Scientist: What catches my eye on this target is a glutamate near the end of a strand, a negative charge lying close to a run of serine, proline and leucine. The target is a PadR family transcriptional regulator from Rhodococcus sp. 1163, possibly just one domain of it, and the binder is a nanobody.
Target sequence: MAKQGRDVRGLARFGEPGVLVLLSLSGGAKHGYAITADVLEQTGLQLGPGTLYGALTKMVDLGLISPLPSDDRRRPYEITMSGREALTAQIATWSRIVDTGRTRLAPA
Starting binder sequence: QVQLQESGGGLVQAGGSLRLSCAASGNISIIHEMGWYRQAPGKEREFVAGINRYRTNYADSVKGRFTISRDNAKNTVYLQMNSLKPEDTAVYYCAAMNKYTGALYWGQGTQVTVSS

The two are predicted to dock like this:
């Protein structure tokens, strides 16, 4: 994947788990259990705990999400404006893939 | 409700500088991130810069030329725009993100025009 002005910065390096986390958090801040539940409900995909928390750590370091203050062990996360931009770019790429696929697979 | 008031837009020659301001008022305790978007005629609104308690983030097209900053006492964010290009011509919108819902609150926009 080329890294230019239109390219999705680092989403390919996050794999599918990072994009799923962004998708869930675009609907509002939530903690890890709620992210897993939301992803399962919306996409049918199950995020494992290790995969989830590995992605959350990396995404905080990259500035795509932020932890919210909590006096509890269940720390909620929120999407950042940078995270919204990354998700939007990924959706645009998927949309182009879907459009191309539909055209090429259409019956003759 | 959150209200955002932009100021500082105008006409400037290429290579010049301009500083935008955005003051937030109302229920500001629900906001963790503020930033700037812009929309050129015939184009979609695009992210420019954001600031939260961890870092600042910039669109690639403005890195090194624009700087976002925040005055917490005034609940105001600034966008310092240096080395302006005609391509920077747009309506600039202040944005604030609701920390609970992820929804964006928008200002009314301020016009920035960069002449060659």
């Amino acid at each position: 994947m080329a890294k230019q002005g239109r390219d999705v910065r680092g989403l390919a390096r996050f794999g599918e788990p990072g994009v799923l986390v962004l998708l869930s958090l675009s609907g509002g801040a939530k903690h890890g259990y709620a992210i897993t539940a939301d992803v399962l409900e919306q996409t049918g995909l199950q995020l494992g705990p290790g995969t989830l928390y590995g992605a959350l750590t990396k995404m905080v370091d990259l500035g795509l999400i932020s932890p919210l203050p909590s006096d509890d062990r269940r720390r909620p996360y929120e999407i950042t404006m940078s995270g919204r931009e990354a998700l939007t770019a990924q959706i645009a790429t998927w949309s182009r893939i879907v459009d191309t696929g539909r055209t090429r697979l259409a019956p003759a | 409700q959150v209200q955002l008031q932009e100021s500082g837009g105008g006409l400037v020659q290429a290579g010049g500088s301009l500083r935008l301001s955005c003051a937030a008022s109302g229920n500001i305790s629900i906001i963790h991130e503020m930033g700037w978007y812009r929309q050129a005629p015939g184009k979609e609104r695009e992210f420019v810069a954001g600031i939260n308690r961890y870092r600042t983030n910039y669109a690639d097209s403005v890195k090194g030329r624009f700087t976002i900053s925040r005055d917490n006492a005034k609940n105001t964010v600034y966008l310092q725009m240096n080395s302006l290009k005609p391509e920077d011509t747009a309506v600039y919108y202040c944005a604030a993100m609701n920390k609970y819902t992820g929804a964006l609150y928008w200002g009314q926009g301020t016009q920035v025009t960069v002449s060659s």

Colleague: Counting straight along each chain, that glutamate is the target's Glu78. In the starting model the binder's His32 hydrogen-bonds to it. Next door, the binder's Glu33 and Met97 sit on the target's Thr80 and Met81. Every structure here is computed, and so is every verdict on binding; nothing has been measured.

Scientist: Then take the first round, in the second binding loop: arginine 53 to glutamine with arginine 55 to glutamate. Arg53 only grazes the target's Pro69, while Arg55 hydrogen-bonds to the backbone of the target's Val60 and Asp61 and rests on Gly63. Does the pair make this a weaker binder?

Colleague: Yes, much weaker, by prediction. The model no longer settles on a pose it trusts, so there are no new contacts to read. Glutamate 55 would put a negative charge near the target's Asp61, which may be part of the trouble, but the two changes can't be separated.

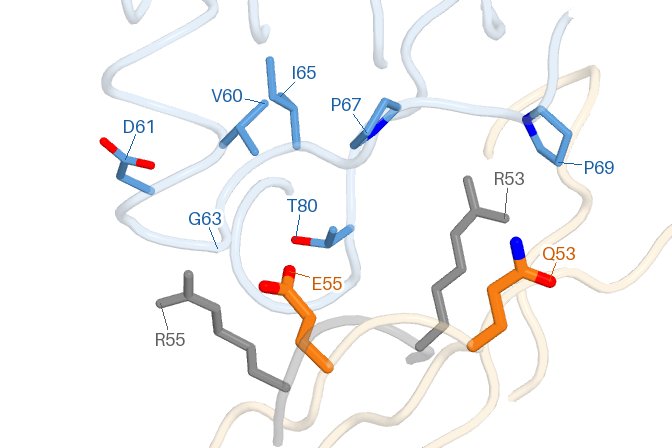
Binder changes arginine 53 to glutamine and arginine 55 to glutamate, near the target's Val60, Asp61 and Gly63, with old side chains gray, new ones orange and target residues blue. Each close-up shows one of several predicted models, with close polar atoms joined by dashes; the description keeps to bonds found in a majority of the models.

Scientist: The working design is still the starting one, then. Next, in the third loop, alanine 95 to tryptophan with alanine 103 to glutamine. Ala95 has a faint contact with the target's Met81, and Ala103 with its Arg84. Do these bring about stronger binding?

Colleague: No, the predicted binding weakens greatly, and again no trustworthy pose emerges. Both new side chains are larger than alanine, and tryptophan far larger, so crowding is a fair guess.

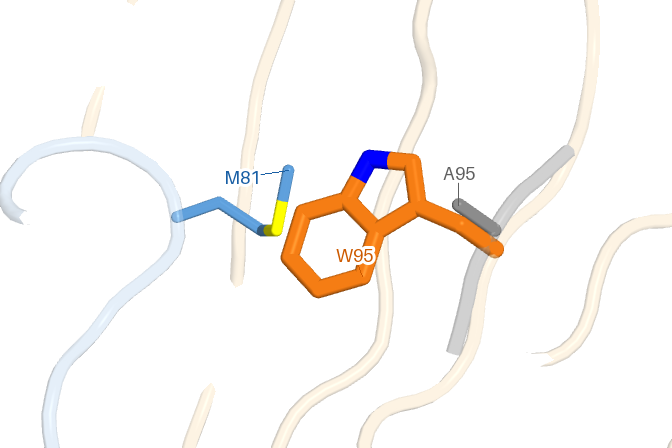
The binder change alanine 95 to tryptophan, beside the target's Met81.

Scientist: Now the first loop: histidine 32 to asparagine with methionine 34 to arginine. His32 packs against the target's Leu68 and Glu78 and hydrogen-bonds to Glu78; Met34 just reaches the target's Met81. Which binds more tightly, this variant or the working design?

Colleague: Neither; they are predicted to be equivalent. Asn32 keeps the hydrogen bond to Glu78 but gives up Leu68, and Arg34 touches Met81 as lightly as before. The binder's Met97 also slips off Ile79. Asparagine is smaller than histidine but still polar, which probably lets it hold on to Glu78.

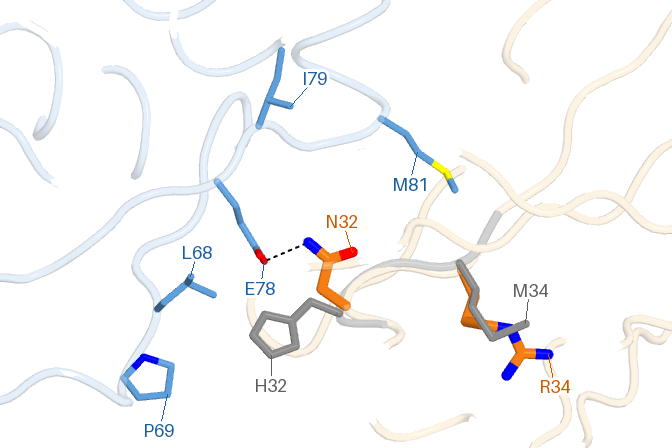
The binder changes histidine 32 to asparagine and methionine 34 to arginine, near the target's Leu68, Glu78 and Met81.

Scientist: So the starting design stays. Say it carries lysine 99 to arginine and glycine 102 to serine. Lys99 packs against the target's Leu68, and Gly102 uses its own backbone to hydrogen-bond to Arg84. How would it fare?

Colleague: Likely better than the working design, so both changes are carried forward. In the model, Arg99 forms a salt bridge with the target's Glu78. Ser102 keeps the backbone hydrogen bond and adds one from its side chain to the backbone of Ser26. His32 also gains a bond to the backbone of Ile79, while Tyr54 loses Pro67. Opposite charges meeting at Glu78 may help, though the credit can't be divided.

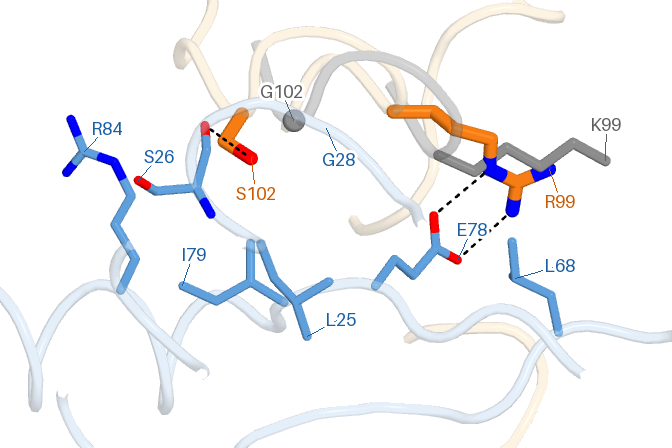
The binder changes lysine 99 to arginine and glycine 102 to serine, near the target's Ser26, Glu78 and Arg84.

Scientist: On that new working design, consider glutamate 33 to serine with leucine 104 to isoleucine. Glu33 packs against the target's Thr80 and Met81 and hydrogen-bonds to the backbone of Met81; Leu104 packs against Arg84. How would this change the interaction?

Colleague: It would weaken it severely, according to the predictions, with no reliable pose left. Serine is shorter than glutamate and uncharged, so it probably can't replace what Glu33 does, though the change at 104 may contribute.

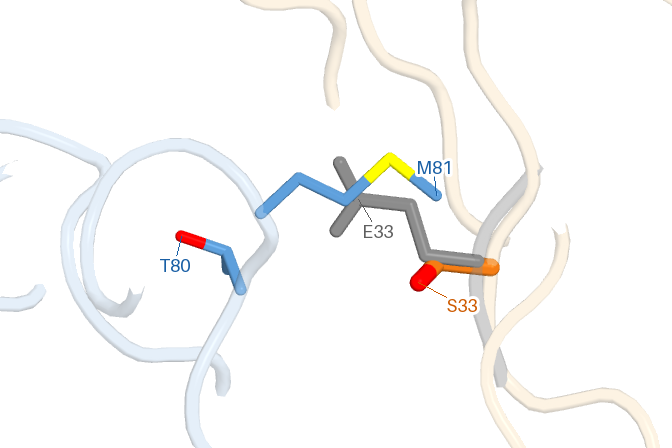
The binder change glutamate 33 to serine, laid onto the earlier design's pose, beside the target's Thr80 and Met81.

Scientist: Back to the two positions changed earlier: arginine 99 to leucine and serine 102 to lysine. Arg99 has its salt bridge with Glu78, and Ser102 its bonds to Ser26 and Arg84. Is it correct to say this variant outperforms the working design?

Colleague: Incorrect; it is predicted to do far worse. Leu99 finds no lasting partner on the target. Lys102 leans on Ile79 and keeps only the backbone bond to Arg84. His32 loses its bond to the backbone of Ile79, and Met97 comes away from Ile79 and Arg84. An uncharged leucine can't pair with Glu78, which likely accounts for some of the drop.

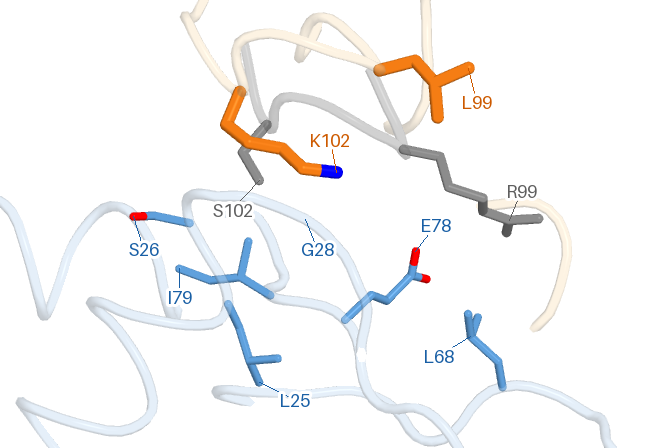
The binder changes arginine 99 to leucine and serine 102 to lysine, near the target's Ser26, Glu78 and Ile79.

Scientist: In the second loop, asparagine 52 to threonine with arginine 55 to glycine. Asn52 hydrogen-bonds to the target's Ser66, and Arg55 to the backbone of Val60. Does this make a weaker binder?

Colleague: Yes, much weaker, as modelled. Thr52 merely brushes Ser66, and Gly55 has no stable contact. Glycine has no side chain to reach out with, so that anchor is presumably gone, but the round doesn't show which change costs more.

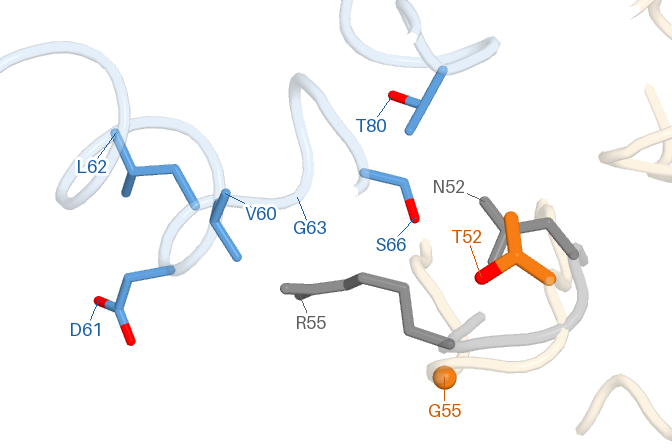
The binder changes asparagine 52 to threonine and arginine 55 to glycine, near the target's Val60, Gly63 and Ser66.

Scientist: Position 33 again, this time alone: glutamate 33 to tryptophan. The old residue is the one on Thr80 and Met81, bonded to the backbone of Met81. Does stronger binding result?

Colleague: No, the expected binding falls sharply, and the pose can't be relied on. Since nothing else changes, the loss belongs to position 33. Tryptophan is bulky and uncharged, so it likely makes a poor stand-in for glutamate here.

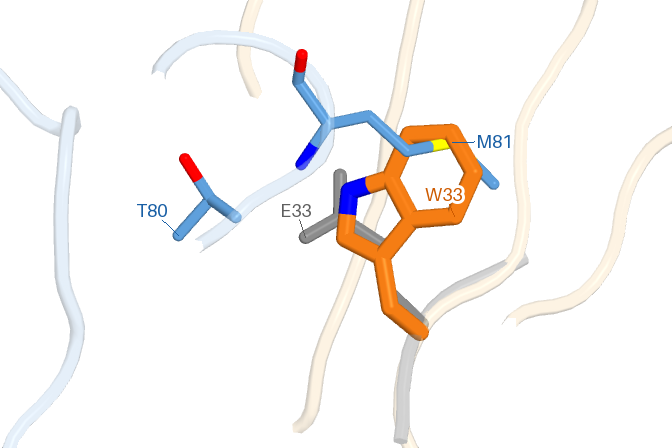
The binder change glutamate 33 to tryptophan, laid onto the earlier design's pose, beside the target's Thr80 and Met81.

Scientist: Next, asparagine 52 to leucine with alanine 95 to leucine. Asn52 has the hydrogen bond to Ser66, and Ala95 a slight touch on Met81. Which binds more tightly, the variant or the working design?

Colleague: The working design, by a wide margin in the predictions. Leu52 now packs against the target's Glu78 and Leu95 against Met81. Arg53 even gains a salt bridge with Glu78, and Arg55 moves onto Pro67. Lost are His32's bond to the backbone of Ile79, Arg55's to that of Val60, and Tyr54's contact with Pro69. That exchange doesn't plainly explain so large a drop.

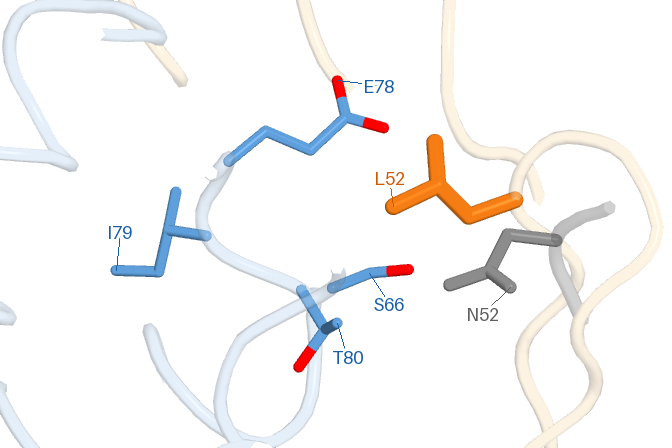
The binder change asparagine 52 to leucine, near the target's Ser66, Glu78 and Thr80.

Scientist: Suppose the binder carries a single change, methionine 97 to arginine. Met97 lies across the target's Ile79, Thr80, Met81 and Arg84. How would it fare?

Colleague: Likely far worse than the working design. Arg97 makes a salt bridge with Glu78 and a hydrogen bond to the backbone of Ile79, but His32 loses its own bond there. Smaller shifts follow at Tyr54, Tyr100 and Ser102. The new charge pairing probably doesn't repay the loss of a broad nonpolar contact.

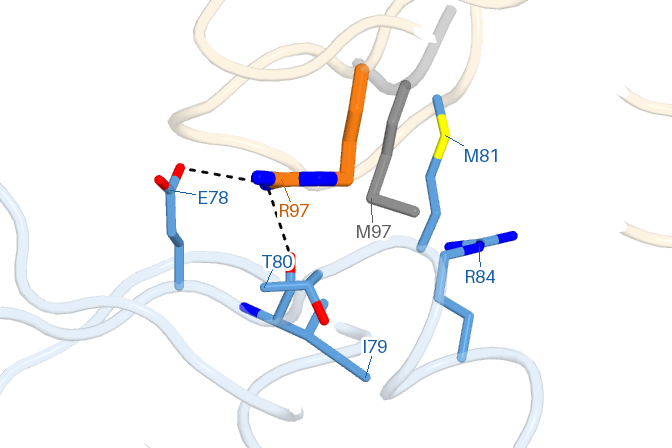
The binder change methionine 97 to arginine, near the target's Glu78, Ile79, Met81 and Arg84.

Scientist: And tyrosine 54 to glutamine with asparagine 57 to leucine? Tyr54 packs against the target's Pro69, and Asn57 hydrogen-bonds to the backbone of Gly63. How would that change the interaction?

Colleague: It would weaken it greatly, the models suggest. Gln54 only skims Ser66 and Pro67, and Leu57 packs against Thr80. Leucine's nonpolar side chain can't make the bond to Gly63, a likely part of the cost, though position 54 changes too.

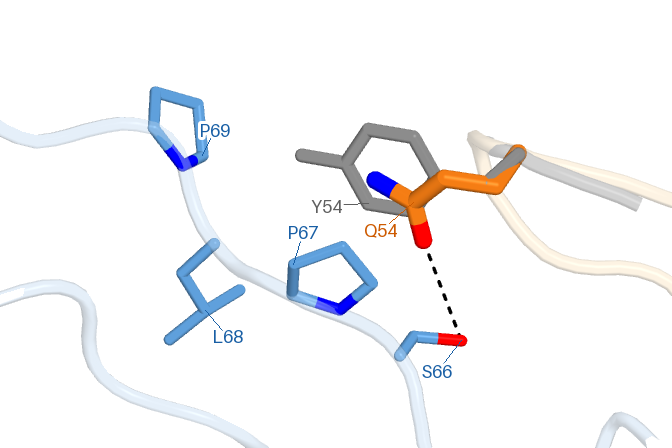
The binder change tyrosine 54 to glutamine, near the target's Ser66, Pro67 and Pro69.

Scientist: Histidine 32 to asparagine comes back, now with asparagine 52 to isoleucine. His32 packs against Glu78 and bonds to it and to the backbone of Ile79; Asn52 bonds to Ser66. Is it correct that this variant outperforms the working design?

Colleague: Correct, it is predicted to bind better, and both changes join the working design. Asn32 keeps its hold on Glu78, and Ile52 packs against Ser66 and Glu78. Arg53 now forms a salt bridge with Glu78 and hydrogen bonds to Ser66 and the backbone of Pro67, while Tyr54 leaves Pro69. Arg53's new pairing may help, but it also appeared in the much weaker variant with leucines at 52 and 95, so it can't be the whole story.

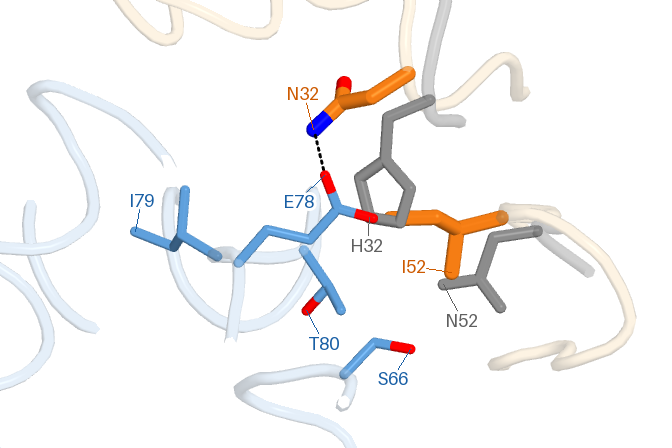
The binder changes histidine 32 to asparagine and asparagine 52 to isoleucine, near the target's Ser66, Glu78 and Ile79.

Scientist: That makes Arg53 interesting. Try arginine 53 to lysine with leucine 104 to tyrosine. Arg53 has those bonds to Ser66, Pro67 and Glu78 and also packs against Leu68; Leu104 packs against Met81 and Arg84. Is the result a weaker binder?

Colleague: Yes, far weaker in the predictions. Lys53 barely meets Ser66 and Pro67, while Tyr104 keeps both of its partners. Arg55 picks up Asp61 and Gly63, but Tyr37 loses Glu85 and Ser102 its side-chain bond to Ser26. Lysine has the same charge as arginine but less capacity for hydrogen bonding, which may matter here.

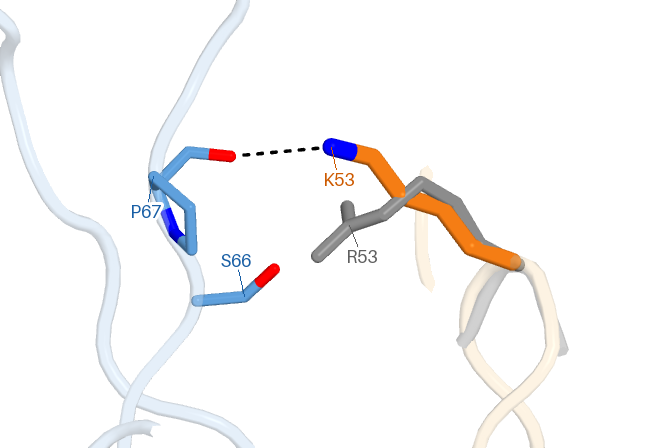
The binder change arginine 53 to lysine, with the old binder laid onto the new pose, near the target's Ser66 and Pro67.

Scientist: Then asparagine 32 to tyrosine with asparagine 57 to threonine. Asn32 bonds to and packs against Glu78; Asn57 does the same with Gly63, bonding to its backbone. Does this bring about stronger binding?

Colleague: No, the modelled binding weakens markedly. Tyr32 packs against Leu68 and Glu78 without the hydrogen bond, and Thr57 has only passing contact with Gly63 and Ser82. Tyr37 gains Met81, but Ile52 leaves Glu78 and Arg53 drops its bonds to Ser66 and Pro67. Tyrosine's bulk may be disturbing those neighbours.

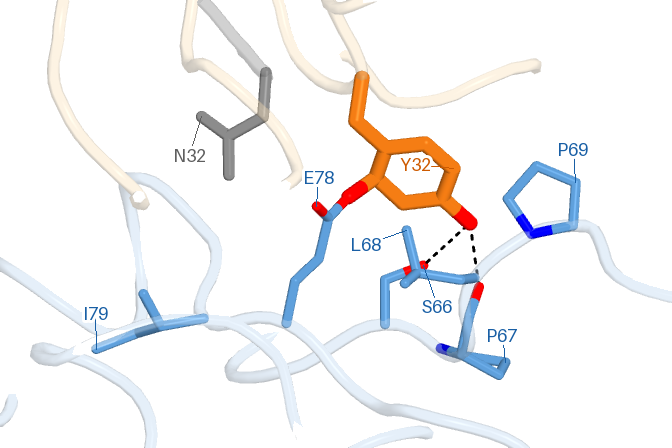
The binder change asparagine 32 to tyrosine, near the target's Leu68, Glu78 and Ile79.

Scientist: Out at the third loop, tyrosine 100 to glutamate alone. Tyr100 has weak contacts with the target's Ser26, Gly27 and Gly28. Which binds more tightly?

Colleague: Neither, by prediction; they look alike. Glu100 has the same weak contacts. With so little touching the target either way, the side chain probably matters little, and the working design keeps its tyrosine.

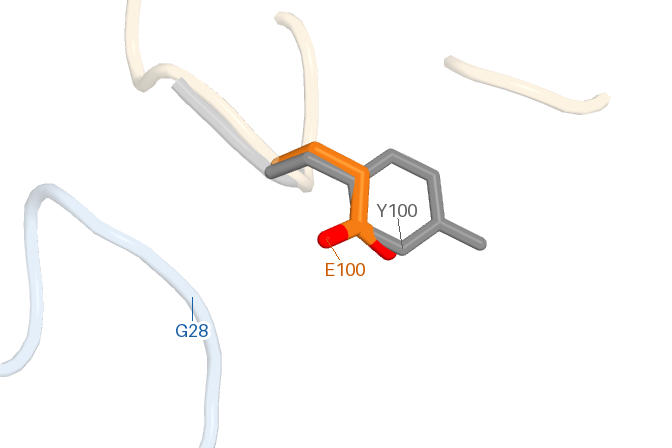
The binder change tyrosine 100 to glutamate, beside the target's Gly28.

Scientist: If the binder carries isoleucine 52 to histidine, where the isoleucine packs against Ser66 and Glu78, how would it fare?

Colleague: Likely on par, so isoleucine stays. His52 keeps both contacts, adds Thr80 and hydrogen-bonds to Glu78, yet Arg53 loses its bonds to Ser66 and the backbone of Pro67. The gains and losses may simply cancel.

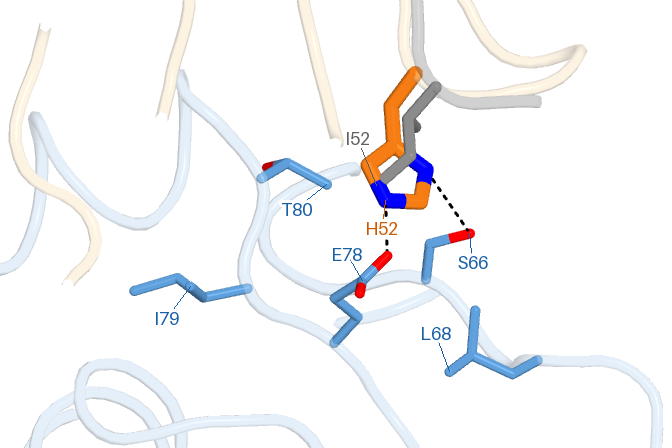
The binder change isoleucine 52 to histidine, near the target's Ser66, Glu78 and Thr80.

Scientist: Position 55 once more, on its own: arginine 55 to glutamine. In the working design Arg55 now packs against Pro67. How would this change the interaction?

Colleague: It would strengthen it, the predictions say, and the working design takes it up. Gln55 hydrogen-bonds to the target's Ser66. A neutral, polar side chain suits a serine, which is the likely reason.

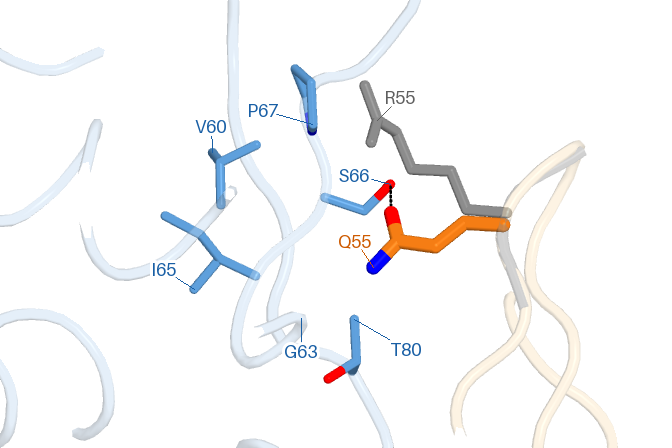
The binder change arginine 55 to glutamine, near the target's Gly63, Ser66 and Pro67.

Scientist: Now arginine 53 to tryptophan with alanine 96 to glycine. Arg53 bonds to Ser66, Pro67 and Glu78 and packs against Leu68 and Pro69; Ala96 grazes Met81. Does this variant outperform the working design?

Colleague: It doesn't; it is predicted to be weaker. Trp53 still packs against Leu68, Pro69 and Glu78 and hydrogen-bonds to Glu78, and Gly96 touches Met81 no more than alanine did. Tryptophan has no positive charge to offer Glu78, which probably counts against it.

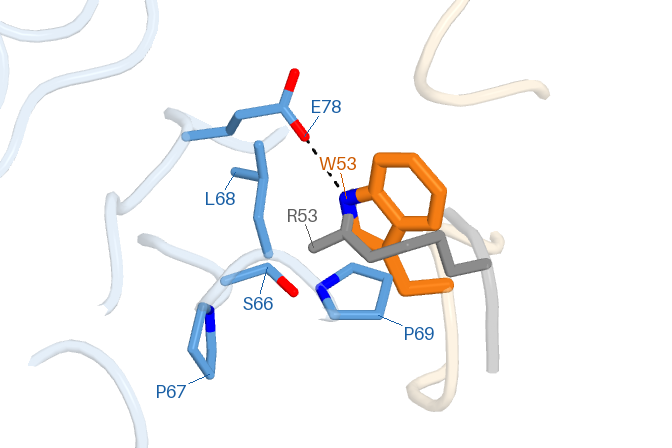
The binder change arginine 53 to tryptophan, near the target's Ser66, Leu68, Pro69 and Glu78.

Scientist: And tyrosine 100 to histidine with threonine 101 to alanine? Tyr100 has its weak contacts with Ser26, Gly27 and Gly28, and Thr101 a light one with Ser26. Is this a weaker binder?

Colleague: Yes, weaker, as computed. Neither new residue holds a steady contact. Phe47 gains Ser82, while Met97 loses Arg84. The contacts given up at 100 and 101 were slight, so they don't fully explain the result.

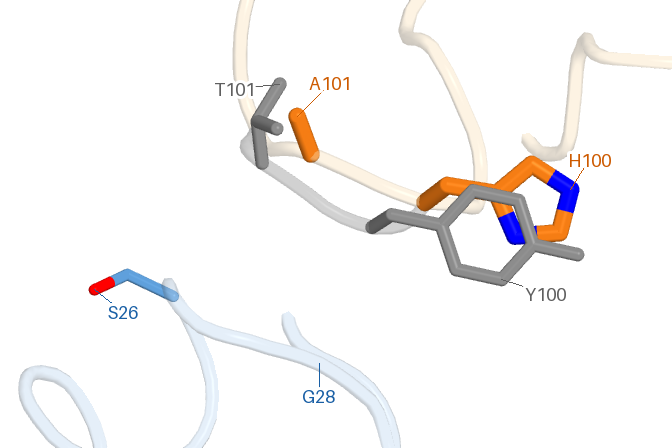
The binder changes tyrosine 100 to histidine and threonine 101 to alanine, near the target's Ser26 and Gly28.

Scientist: Which design comes out best overall?

Colleague: The one that took up glutamine 55. It differs from the start by asparagine 32, isoleucine 52, glutamine 55, arginine 99 and serine 102, and is predicted to bind far better than the starting design.
Final binder sequence: QVQLQESGGGLVQAGGSLRLSCAASGNISIINEMGWYRQAPGKEREFVAGIIRYQTNYADSVKGRFTISRDNAKNTVYLQMNSLKPEDTAVYYCAAMNRYTSALYWGQGTQVTVSS

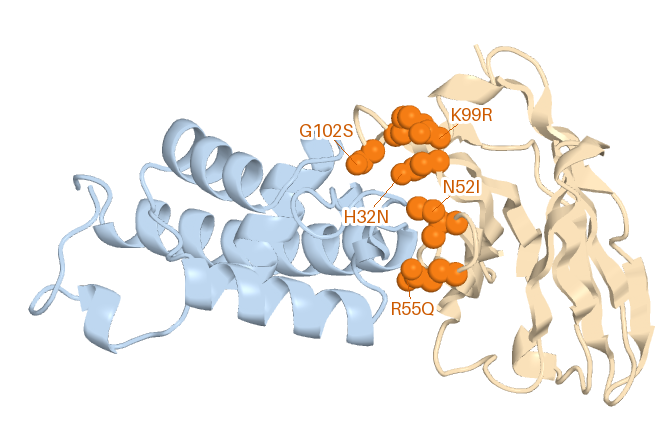
The whole final complex, with the target pale blue, the binder pale orange and the side chains that differ from the start as orange spheres.

Scientist: So what does this target want from a binder?

Colleague: The predictions favor answering Glu78 with a positive charge and a small polar partner. In the final model those are Arg53 and Asn32. Lysine and tryptophan at 53, and tyrosine at 32, all did worse, though each came with a second change. Arg99 arrived in a winning pair, but it isn't among the final model's main contacts, so its own value is unclear.

Scientist: And around Thr80 and Met81?

Colleague: Keep Glu33 and Met97. Tryptophan at 33 and arginine at 97 each did great damage alone, so these are the firmest lessons. Alanine 95 is best left small: tryptophan and leucine there both came with large losses, in pairs. Leu104 also looks worth keeping, with the same doubt.

Scientist: What about the Ser66 side and the edges?

Colleague: Near Ser66, a neutral polar glutamine at 55 is favored; glutamate and glycine fared badly there, but in pairs. Position 52 accepts isoleucine or histidine equally, while threonine and leucine sat in losing pairs. Asn57 seems worth keeping for its bond to Gly63, and Ser102 for its bonds to Ser26 and Arg84, again on paired evidence. Position 100 tolerates glutamate, so it is a poor place to look for gains. Above all, avoid trading Glu33 or Met97 for a new contact elsewhere: in these models, one added salt bridge doesn't make up for a lost anchor.